A methionine at the very start of the target chain stood at one edge of this site on a bacterial cytidine deaminase. Beyond it lay the first helix and a pair of strands joined by a short loop. The binder was an antibody Fv, numbered here sequentially along each chain.

Target sequence: MDHDTLIEAARRAREHAYAPYSRFKVGAAVVTHDGRVFEGCNVENGSYGLSNCAERTALFTAIAAGCRPGDFAALAVIGDTPGPIAPCGACRQVMVELGGPALPVVLANLAGARQETTAAQLLPGAFRL

Starting binder: VH: QVQLKQSDAELVKPGASVKISCKASGYDDTRYLMHWVKQKPEQGLDWIGYILPSKGLAKYNEKFKDKVTLTADKSSSTASMHLNSLTSEDSAVYFCKRLYRNNSYWGQGTTLTVSS VL: DILMTQSHKFMSTSVGDRVSITCKASQDVSNELAWYQQKPGRSPKVLIYSVTNRVTGVPDRFTGSGSGTDFTLTISNVQSEDLTDYFCQQDELFIDTFGVGTKLELK

Predicted complex (target, then binder):
Amino acid sequence: MDHDTLIEAARRAREHAYAPYSRFKVGAAVVTHDGRVFEGCNVENGSYGLSNCAERTALFTAIAAGCRPGDFAALAVIGDTPGPIAPCGACRQVMVELGGPALPVVLANLAGARQETTAAQLLPGAFRL
Amino acid sequence: QVQLKQSDAELVKPGASVKISCKASGYDDTRYLMHWVKQKPEQGLDWIGYILPSKGLAKYNEKFKDKVTLTADKSSSTASMHLNSLTSEDSAVYFCKRLYRNNSYWGQGTTLTVSS
Amino acid sequence: DILMTQSHKFMSTSVGDRVSITCKASQDVSNELAWYQQKPGRSPKVLIYSVTNRVTGVPDRFTGSGSGTDFTLTISNVQSEDLTDYFCQQDELFIDTFGVGTKLELK
């Protein structure tokens, strides 16, 4: 899946976000090396520590469906930000763990700005066993 | 086992439109991309595009974007390719294909003959 | 656009021989390179994925090698059923590009 199409999947997933507290909606989509696509949106909770980001929702959905670390070819994330959205630290660590340091990551906004990077570039020196 | 079964061969006149279908059976997950490929004798294989059935999102090779429309029906596990404004250059065998794990599964092919 | 070039459209060989079929990409394809076999009237069948990895069930006489832009499919101890068409394919970002093919023929 090319990056434009993966971003569009992420944008459509963003429409389902449950964000009543921040009003900030995020979408994500991840594709496996064999072309299986999983989407996620952020789901907030009144107890802030229980909120879950779009990126983790997509990756966790993929794992629950039987994907394993190393299966992922690219991840896209989109939000309504002035420039390309920035994932939080927890999502960066999960990207490295499940996607590996070389995982291509495309960060976008709703206005067509984008940044292509990797999980390692987002979290240099991430913990690895 | 993934199996892809395509619709029967078509003989059509120039200027007409045609729909070629591809039904997935065995393991069918609408989250997998479905690709379409054209093969003319002695000219090799041309990638047409793919569709994500779960979202109806398609990507086209630029040379086919005005010729081809890709659709998918999740309830019947069927992907379809519409070709419009047919000419003799559209005569070919058309394949659907799907990656699954480390293998590539292909339909049996659909022969399209555009007879002037 | 990535162009995949197979320099030999036809190659002559004999049963028992070793033959190498080449494929050159116009740019680095990040090891997203596969080799296919296609018999007349049949659908393509993948033999090798990711440059070197044989698909389960493919005989070990088929080996893939190369990197960057230059790739090779080697068939050792050619069998009569191997006398058919072979082509390479890249699919970086799921955009497929195919070589035009090389037909192995009996010498």

All structures and binding effects here were computed, and none is an experimental result.

At the start, the heavy chain paired its backbone with target Gly35 and Val37 and formed salt bridges with target Asp2, Arg36 and Glu39. The light chain met target Met1 and its neighbors. Each trial was compared with the parent sequence, the best design up to that point.

## Trial 1: Four sites across both chains

Heavy-chain Leu33→Lys + Tyr50→Asp + Tyr100→Phe came with light-chain Ile95→Lys. Leu33 had contacted target Met1 and Gly35, while Tyr50 had rested on Met1 and Thr5 and hydrogen-bonded to Asp2. Tyr100 and Ile95 had only grazed target Asp34 and Asp2, respectively.

For this set, the model expected binding to fall sharply, and no reliable complex emerged. Burying charges near target Met1 may have been costly, but no mutation was isolated.

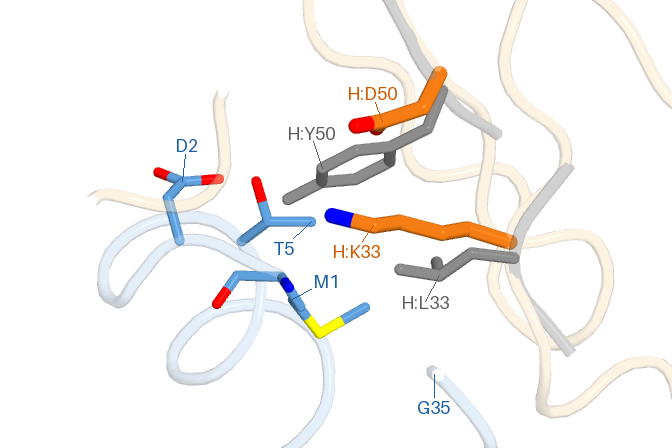
Heavy-chain Leu33→Lys + Tyr50→Asp, overlaid on the parent pose near target Met1, Asp2, Thr5 and Gly35, with old side chains gray, new ones orange and target residues blue. The close-ups each come from a single predicted structure, whose polar contacts are dashed; some don't hold up in repeat predictions, and the text doesn't count them.

## Trial 2: Similar chemistry, different shapes

The heavy chain received Asp29→Glu + Tyr50→Trp + Leu57→Ile + Tyr100→Val. Asp29 had formed the salt bridge with target Arg36, and Leu57 had lain along the helix at Thr5, Glu8, Ala9 and Arg12. Tyr50 and Tyr100 sat as before.

The combination was expected to weaken binding greatly. Its placement was uncertain, leaving the cause unresolved.

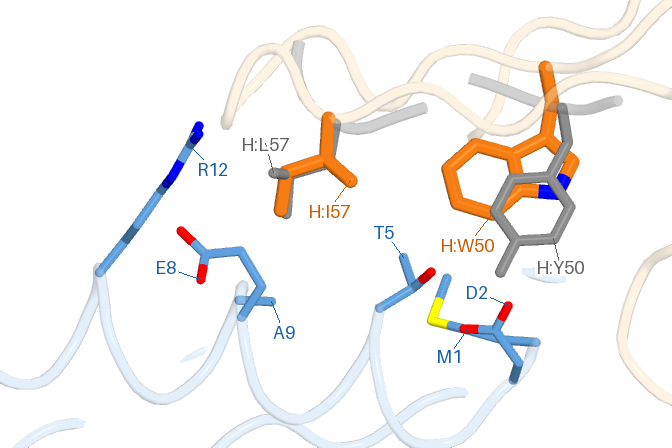
Heavy-chain Tyr50→Trp + Leu57→Ile near target Met1, Asp2, Thr5, Glu8, Ala9 and Arg12.

## Trial 3: All three heavy-chain loops

Heavy-chain Asp29→Glu + Ser54→Asp + Leu99→Ile + Tyr100→Phe altered the partner of target Arg36, a serine brushing Glu39, and two residues beside Asp34.

Together these were predicted to impair binding severely, and the model found no convincing arrangement. Asp54 might have repelled target Glu39, though any of the four could have contributed.

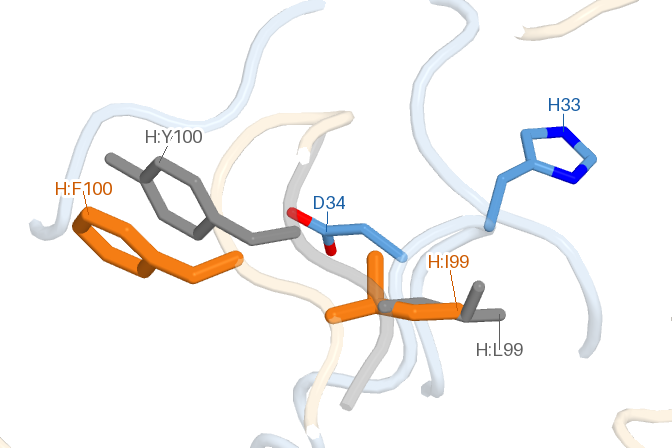
Heavy-chain Leu99→Ile + Tyr100→Phe beside target His33 and Asp34.

## Trial 4: Charge at position 29

Heavy-chain Asp29→Lys reversed the charge of the residue paired with target Arg36.

The model expected binding to fall steeply. Lys29 made no lasting target contact. This single mutation suggested that the salt bridge mattered, and that a positive side chain was poorly suited to facing arginine.

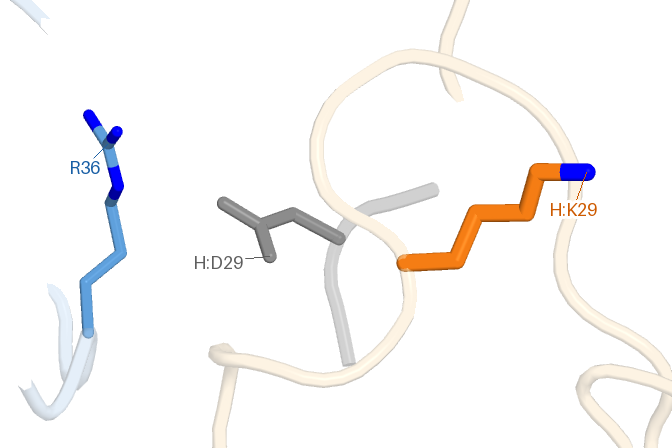
Heavy-chain Asp29→Lys beside target Arg36.

## Trial 5: Positions 55 and 100

The heavy chain took Lys55→Tyr + Tyr100→Asn. Lys55 had leaned on target Glu39 and hydrogen-bonded through its backbone to Arg12, while Tyr100 had skimmed Asp34.

The pair was expected to weaken binding markedly. With no dependable structure, the two effects could not be separated.

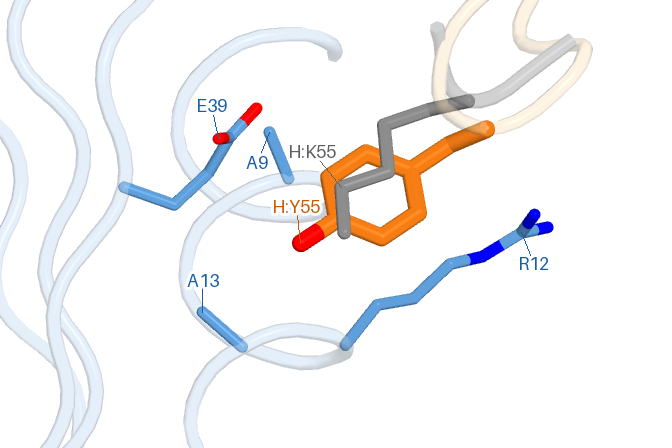
Heavy-chain Lys55→Tyr near target Ala9, Arg12, Ala13 and Glu39.

## Trial 6: Proline in CDR-H3

Heavy-chain Leu99→Pro replaced a side chain that had pressed against target Asp34.

This was predicted to impair binding badly, and the complex became uncertain. Proline restricts the backbone and lacks an amide hydrogen, so it may have distorted the loop.

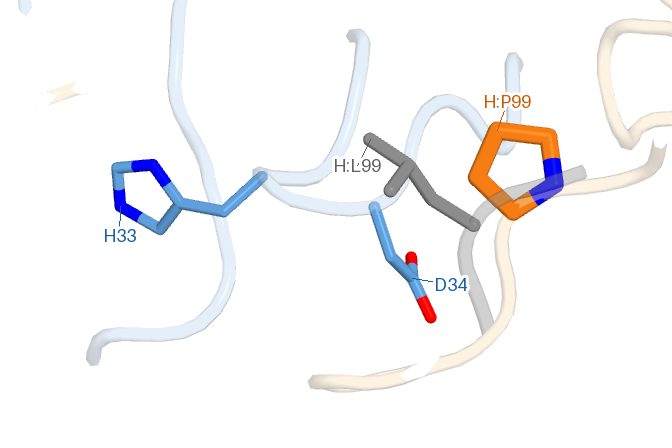
Heavy-chain Leu99→Pro beside target His33 and Asp34.

## Trial 7: Two leucines in CDR-H2

Heavy-chain Leu52→Val + Leu57→Met changed one residue touching target Met1 and Val37 and another covering the helix.

The model expected a large fall in binding and could not place the antibody reliably. Both replacements were hydrophobic, so shape or reach plausibly mattered at one or both positions.

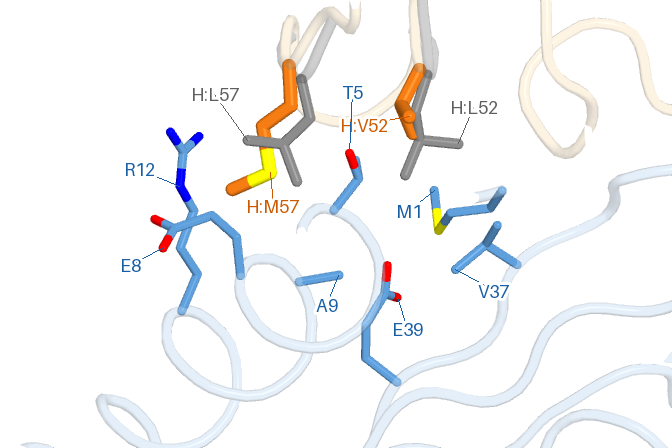
Heavy-chain Leu52→Val + Leu57→Met, overlaid on the parent pose near target Met1, Thr5, Ala9, Arg12 and Val37.

## Trial 8: Position 100 alone

Heavy-chain Tyr100→Asn removed a ring that had made only glancing contact with target Asp34.

The mutation was expected to weaken binding greatly, again without a trustworthy complex. Target contacts did not explain this, but the tyrosine may have supported the antibody's own loop. Because this mutation was enough by itself, trial 5 said little about Tyr55.

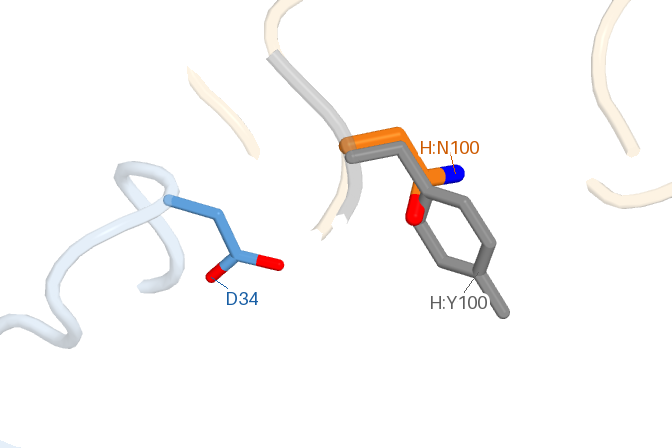
Heavy-chain Tyr100→Asn beside target Asp34.

## Trial 9: Light-chain position 94

Light-chain Phe94→Leu replaced a ring nestled among target Met1, Val31, His33 and Gly35.

It was predicted to improve binding, and the variant became the parent sequence. Leu94 kept only the Met1 and Gly35 contacts, and heavy-chain Leu52 lost touch with Met1. Added contact therefore did not explain the gain, though a smaller hydrophobic group may have fitted more comfortably.

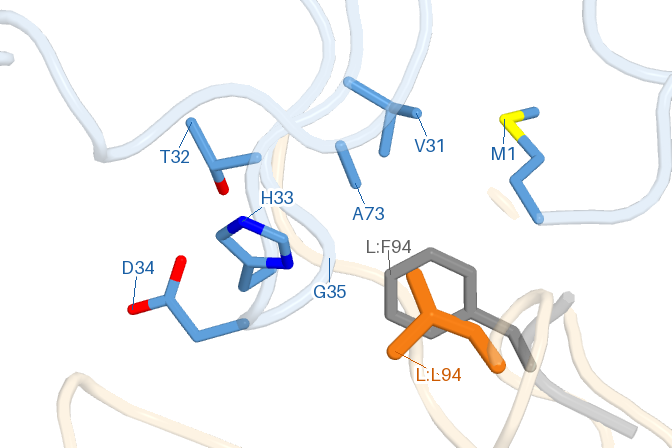
Light-chain Phe94→Leu among target Met1, Val31, His33 and Gly35.

## Trial 10: Charges at positions 55 and 99

Heavy-chain Lys55→Glu + Leu99→Lys changed the lysine between target Arg12 and Glu39 and the leucine against Asp34.

For this pair, the model expected binding to rise, and both were carried forward. Glu55 retained the backbone hydrogen bond to target Arg12 and added a salt bridge with it, despite lying near the like-charged Glu39. Lys99 still contacted target Asp34 and hydrogen-bonded to the His33 backbone. Either new polar contact could have helped.

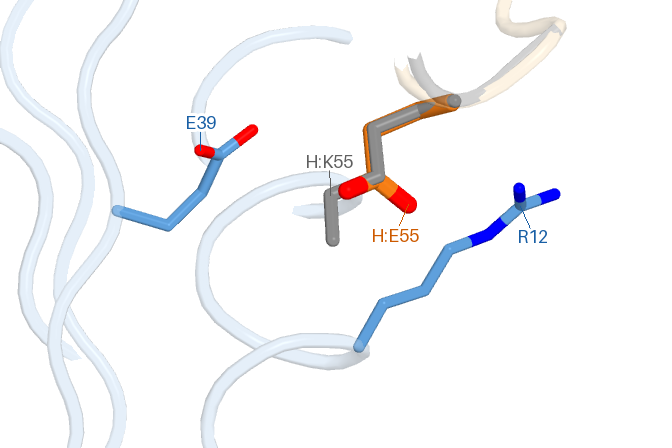
Heavy-chain Lys55→Glu near target Arg12 and Glu39.

## Trial 11: Four polar replacements

The heavy chain received Asp28→Asn + Tyr50→His + Lys59→Arg + Arg101→Glu. Asp28 had lacked a stable partner, Tyr50 and Lys59 had both contacted target Asp2, and the Arg101 backbone had hydrogen-bonded to Asp34.

The set was expected to weaken binding substantially. Arg59 formed salt bridges with target Asp2 and Asp4, and Glu101 kept the backbone bond, but His50 made only a hydrogen bond to Thr5. Heavy-chain Arg31 also lost its salt bridge to target Glu39 and a hydrogen bond to Val37. These losses may have outweighed the gains.

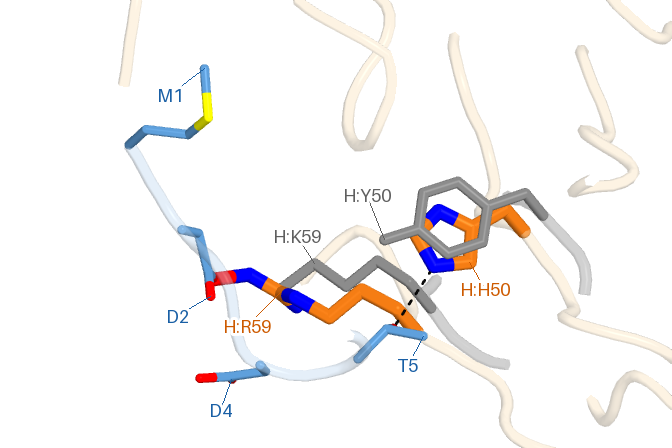
Heavy-chain Tyr50→His + Lys59→Arg near target Met1, Asp2, Asp4 and Thr5.

## Trial 12: Both ends of the site

Heavy-chain Ser54→Lys accompanied light-chain Glu32→Tyr + Glu92→Asp + Leu93→Pro. Ser54 had brushed target Glu39, Glu32 had brushed His33, and Glu92 had no regular partner. Leu93 had touched target His3 and paired its backbone with Met1 and Asp2.

The four were predicted to improve binding and entered the parent sequence. Lys54 formed a salt bridge with target Glu39, perhaps easing its repulsion with heavy-chain Glu55. Light-chain Tyr32, Asp92 and Pro93 all gathered against target Met1, with Tyr32 hydrogen-bonding to His33 and Pro93 resting on it. The old backbone pairing disappeared, while heavy-chain Lys59 regained a salt bridge with target Asp2. Enclosing the methionine plausibly helped, but credit belonged to the group.

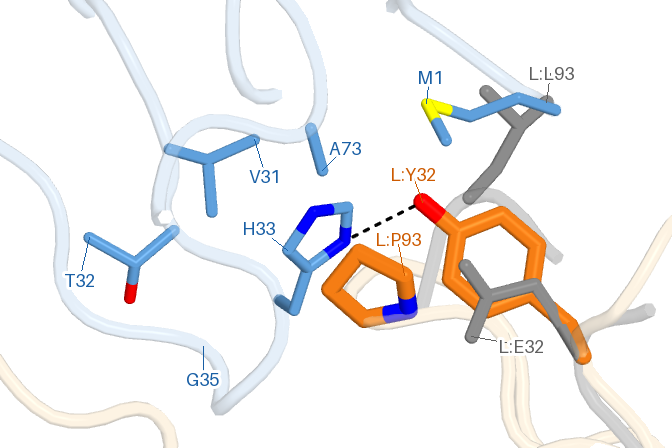
Light-chain Leu93→Pro + Glu32→Tyr near target Met1, Val31 and His33, with the old binder overlaid on the new pose.

## Trial 13: Light-chain position 92

Light-chain Asp92→Met replaced an acidic residue lying against target Met1.

The model expected binding to fall. Met92 kept that contact, but light-chain Tyr32 lost its own packing against Met1 and settled on His33. The longer side chain may have displaced its neighbor.

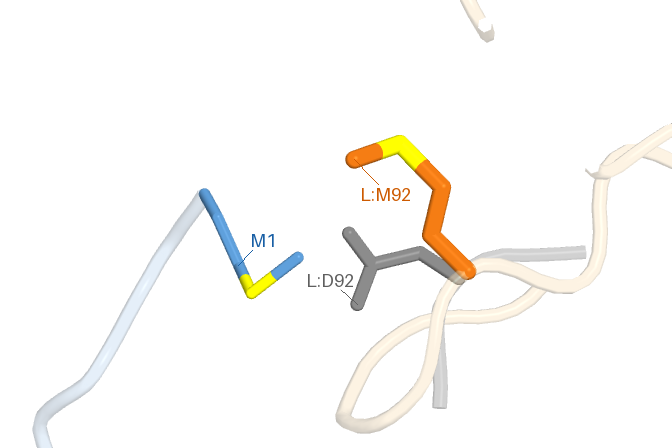
Light-chain Asp92→Met beside target Met1.

## Trial 14: Two mutations in each chain

Heavy-chain Leu52→Gly + Tyr100→Ser came with light-chain Tyr32→Phe + Ile95→Met. Leu52 had covered target Val37, Tyr100 had grazed Asp34, and Tyr32 had engaged Met1 and His33. Ile95 had no persistent contact.

These were expected to weaken binding considerably. Gly52 no longer reached the target, and Phe32 kept packing but lacked the hydroxyl to bond with His33. Heavy-chain Arg31 again lost its Glu39 salt bridge and a Val37 hydrogen bond. Several losses probably combined.

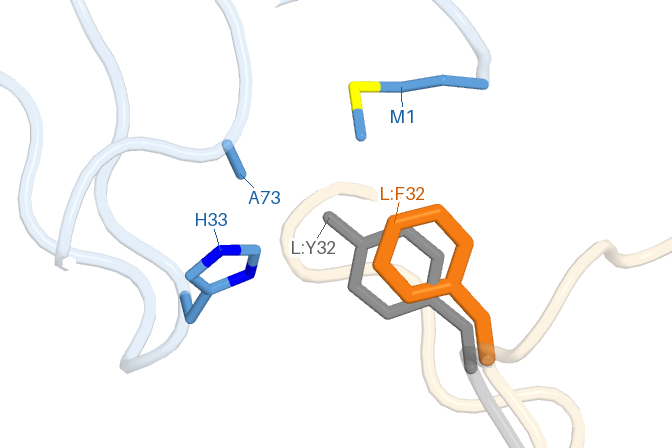
Light-chain Tyr32→Phe near target Met1, His33 and Ala73.

## Trial 15: Positions 52 and 99

Heavy-chain Leu52→Ala + Lys99→Tyr shortened the side chain on target Val37 and replaced the lysine contacting His33 and Asp34.

The pair was predicted to impair binding severely, and no credible complex was obtained. Reduced cover for target Val37 or a bulky ring against the loop could have been responsible.

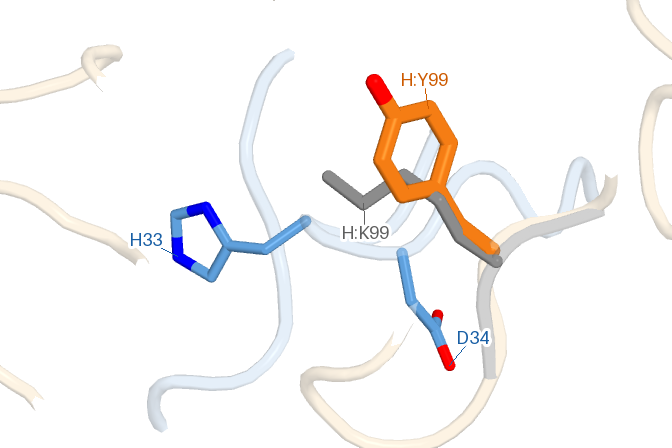
Heavy-chain Lys99→Tyr, overlaid on the parent pose beside target His33 and Asp34.

## What the predictions favored

The best design came from trial 12, with a confidently modelled interface and far better predicted binding than the start. It carried heavy-chain Ser54→Lys + Lys55→Glu + Leu99→Lys and light-chain Glu32→Tyr + Glu92→Asp + Leu93→Pro + Phe94→Leu.

Final binder: VH: QVQLKQSDAELVKPGASVKISCKASGYDDTRYLMHWVKQKPEQGLDWIGYILPKEGLAKYNEKFKDKVTLTADKSSSTASMHLNSLTSEDSAVYFCKRKYRNNSYWGQGTTLTVSS VL: DILMTQSHKFMSTSVGDRVSITCKASQDVSNYLAWYQQKPGRSPKVLIYSVTNRVTGVPDRFTGSGSGTDFTLTISNVQSEDLTDYFCQQDDPLIDTFGVGTKLELK

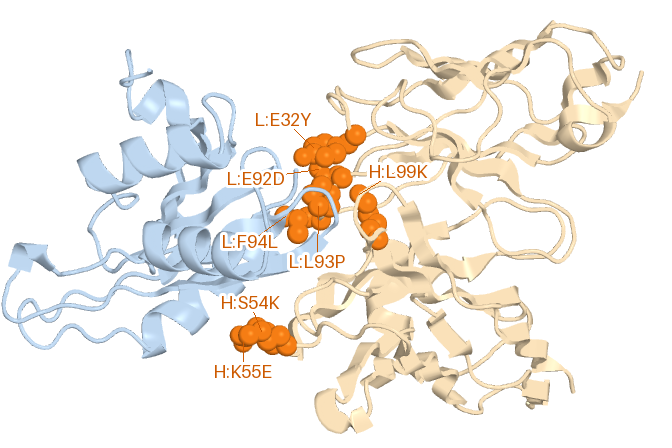
The final complex, with the target pale blue, the binder pale orange and side chains differing from the start as orange spheres.

The predictions favored matching charges on the heavy chain: Asp29 for target Arg36, Glu55 for Arg12, Arg31 and Lys54 for Glu39, and Lys59 for Asp2. Heavy-chain Arg31 and Leu33 kept backbone bonds to target Val37 and Gly35, while Lys99 engaged the His33–Asp34 loop. Heavy-chain Leu52 covered target Val37, and Tyr50 and Leu57 lay on the helix, although these three were never changed singly.

Around target Met1, the predictions favored light-chain Tyr32 and Pro93 as rings to pack against, with a short aspartate at 92 and leucine over phenylalanine at 94. The clearest choices to avoid were light-chain Met92 and heavy-chain Lys29, Pro99 and Asn100. Every variant lacking heavy-chain Tyr100 fared far worse in the model, so the predictions favored keeping it despite its slight contact with the target.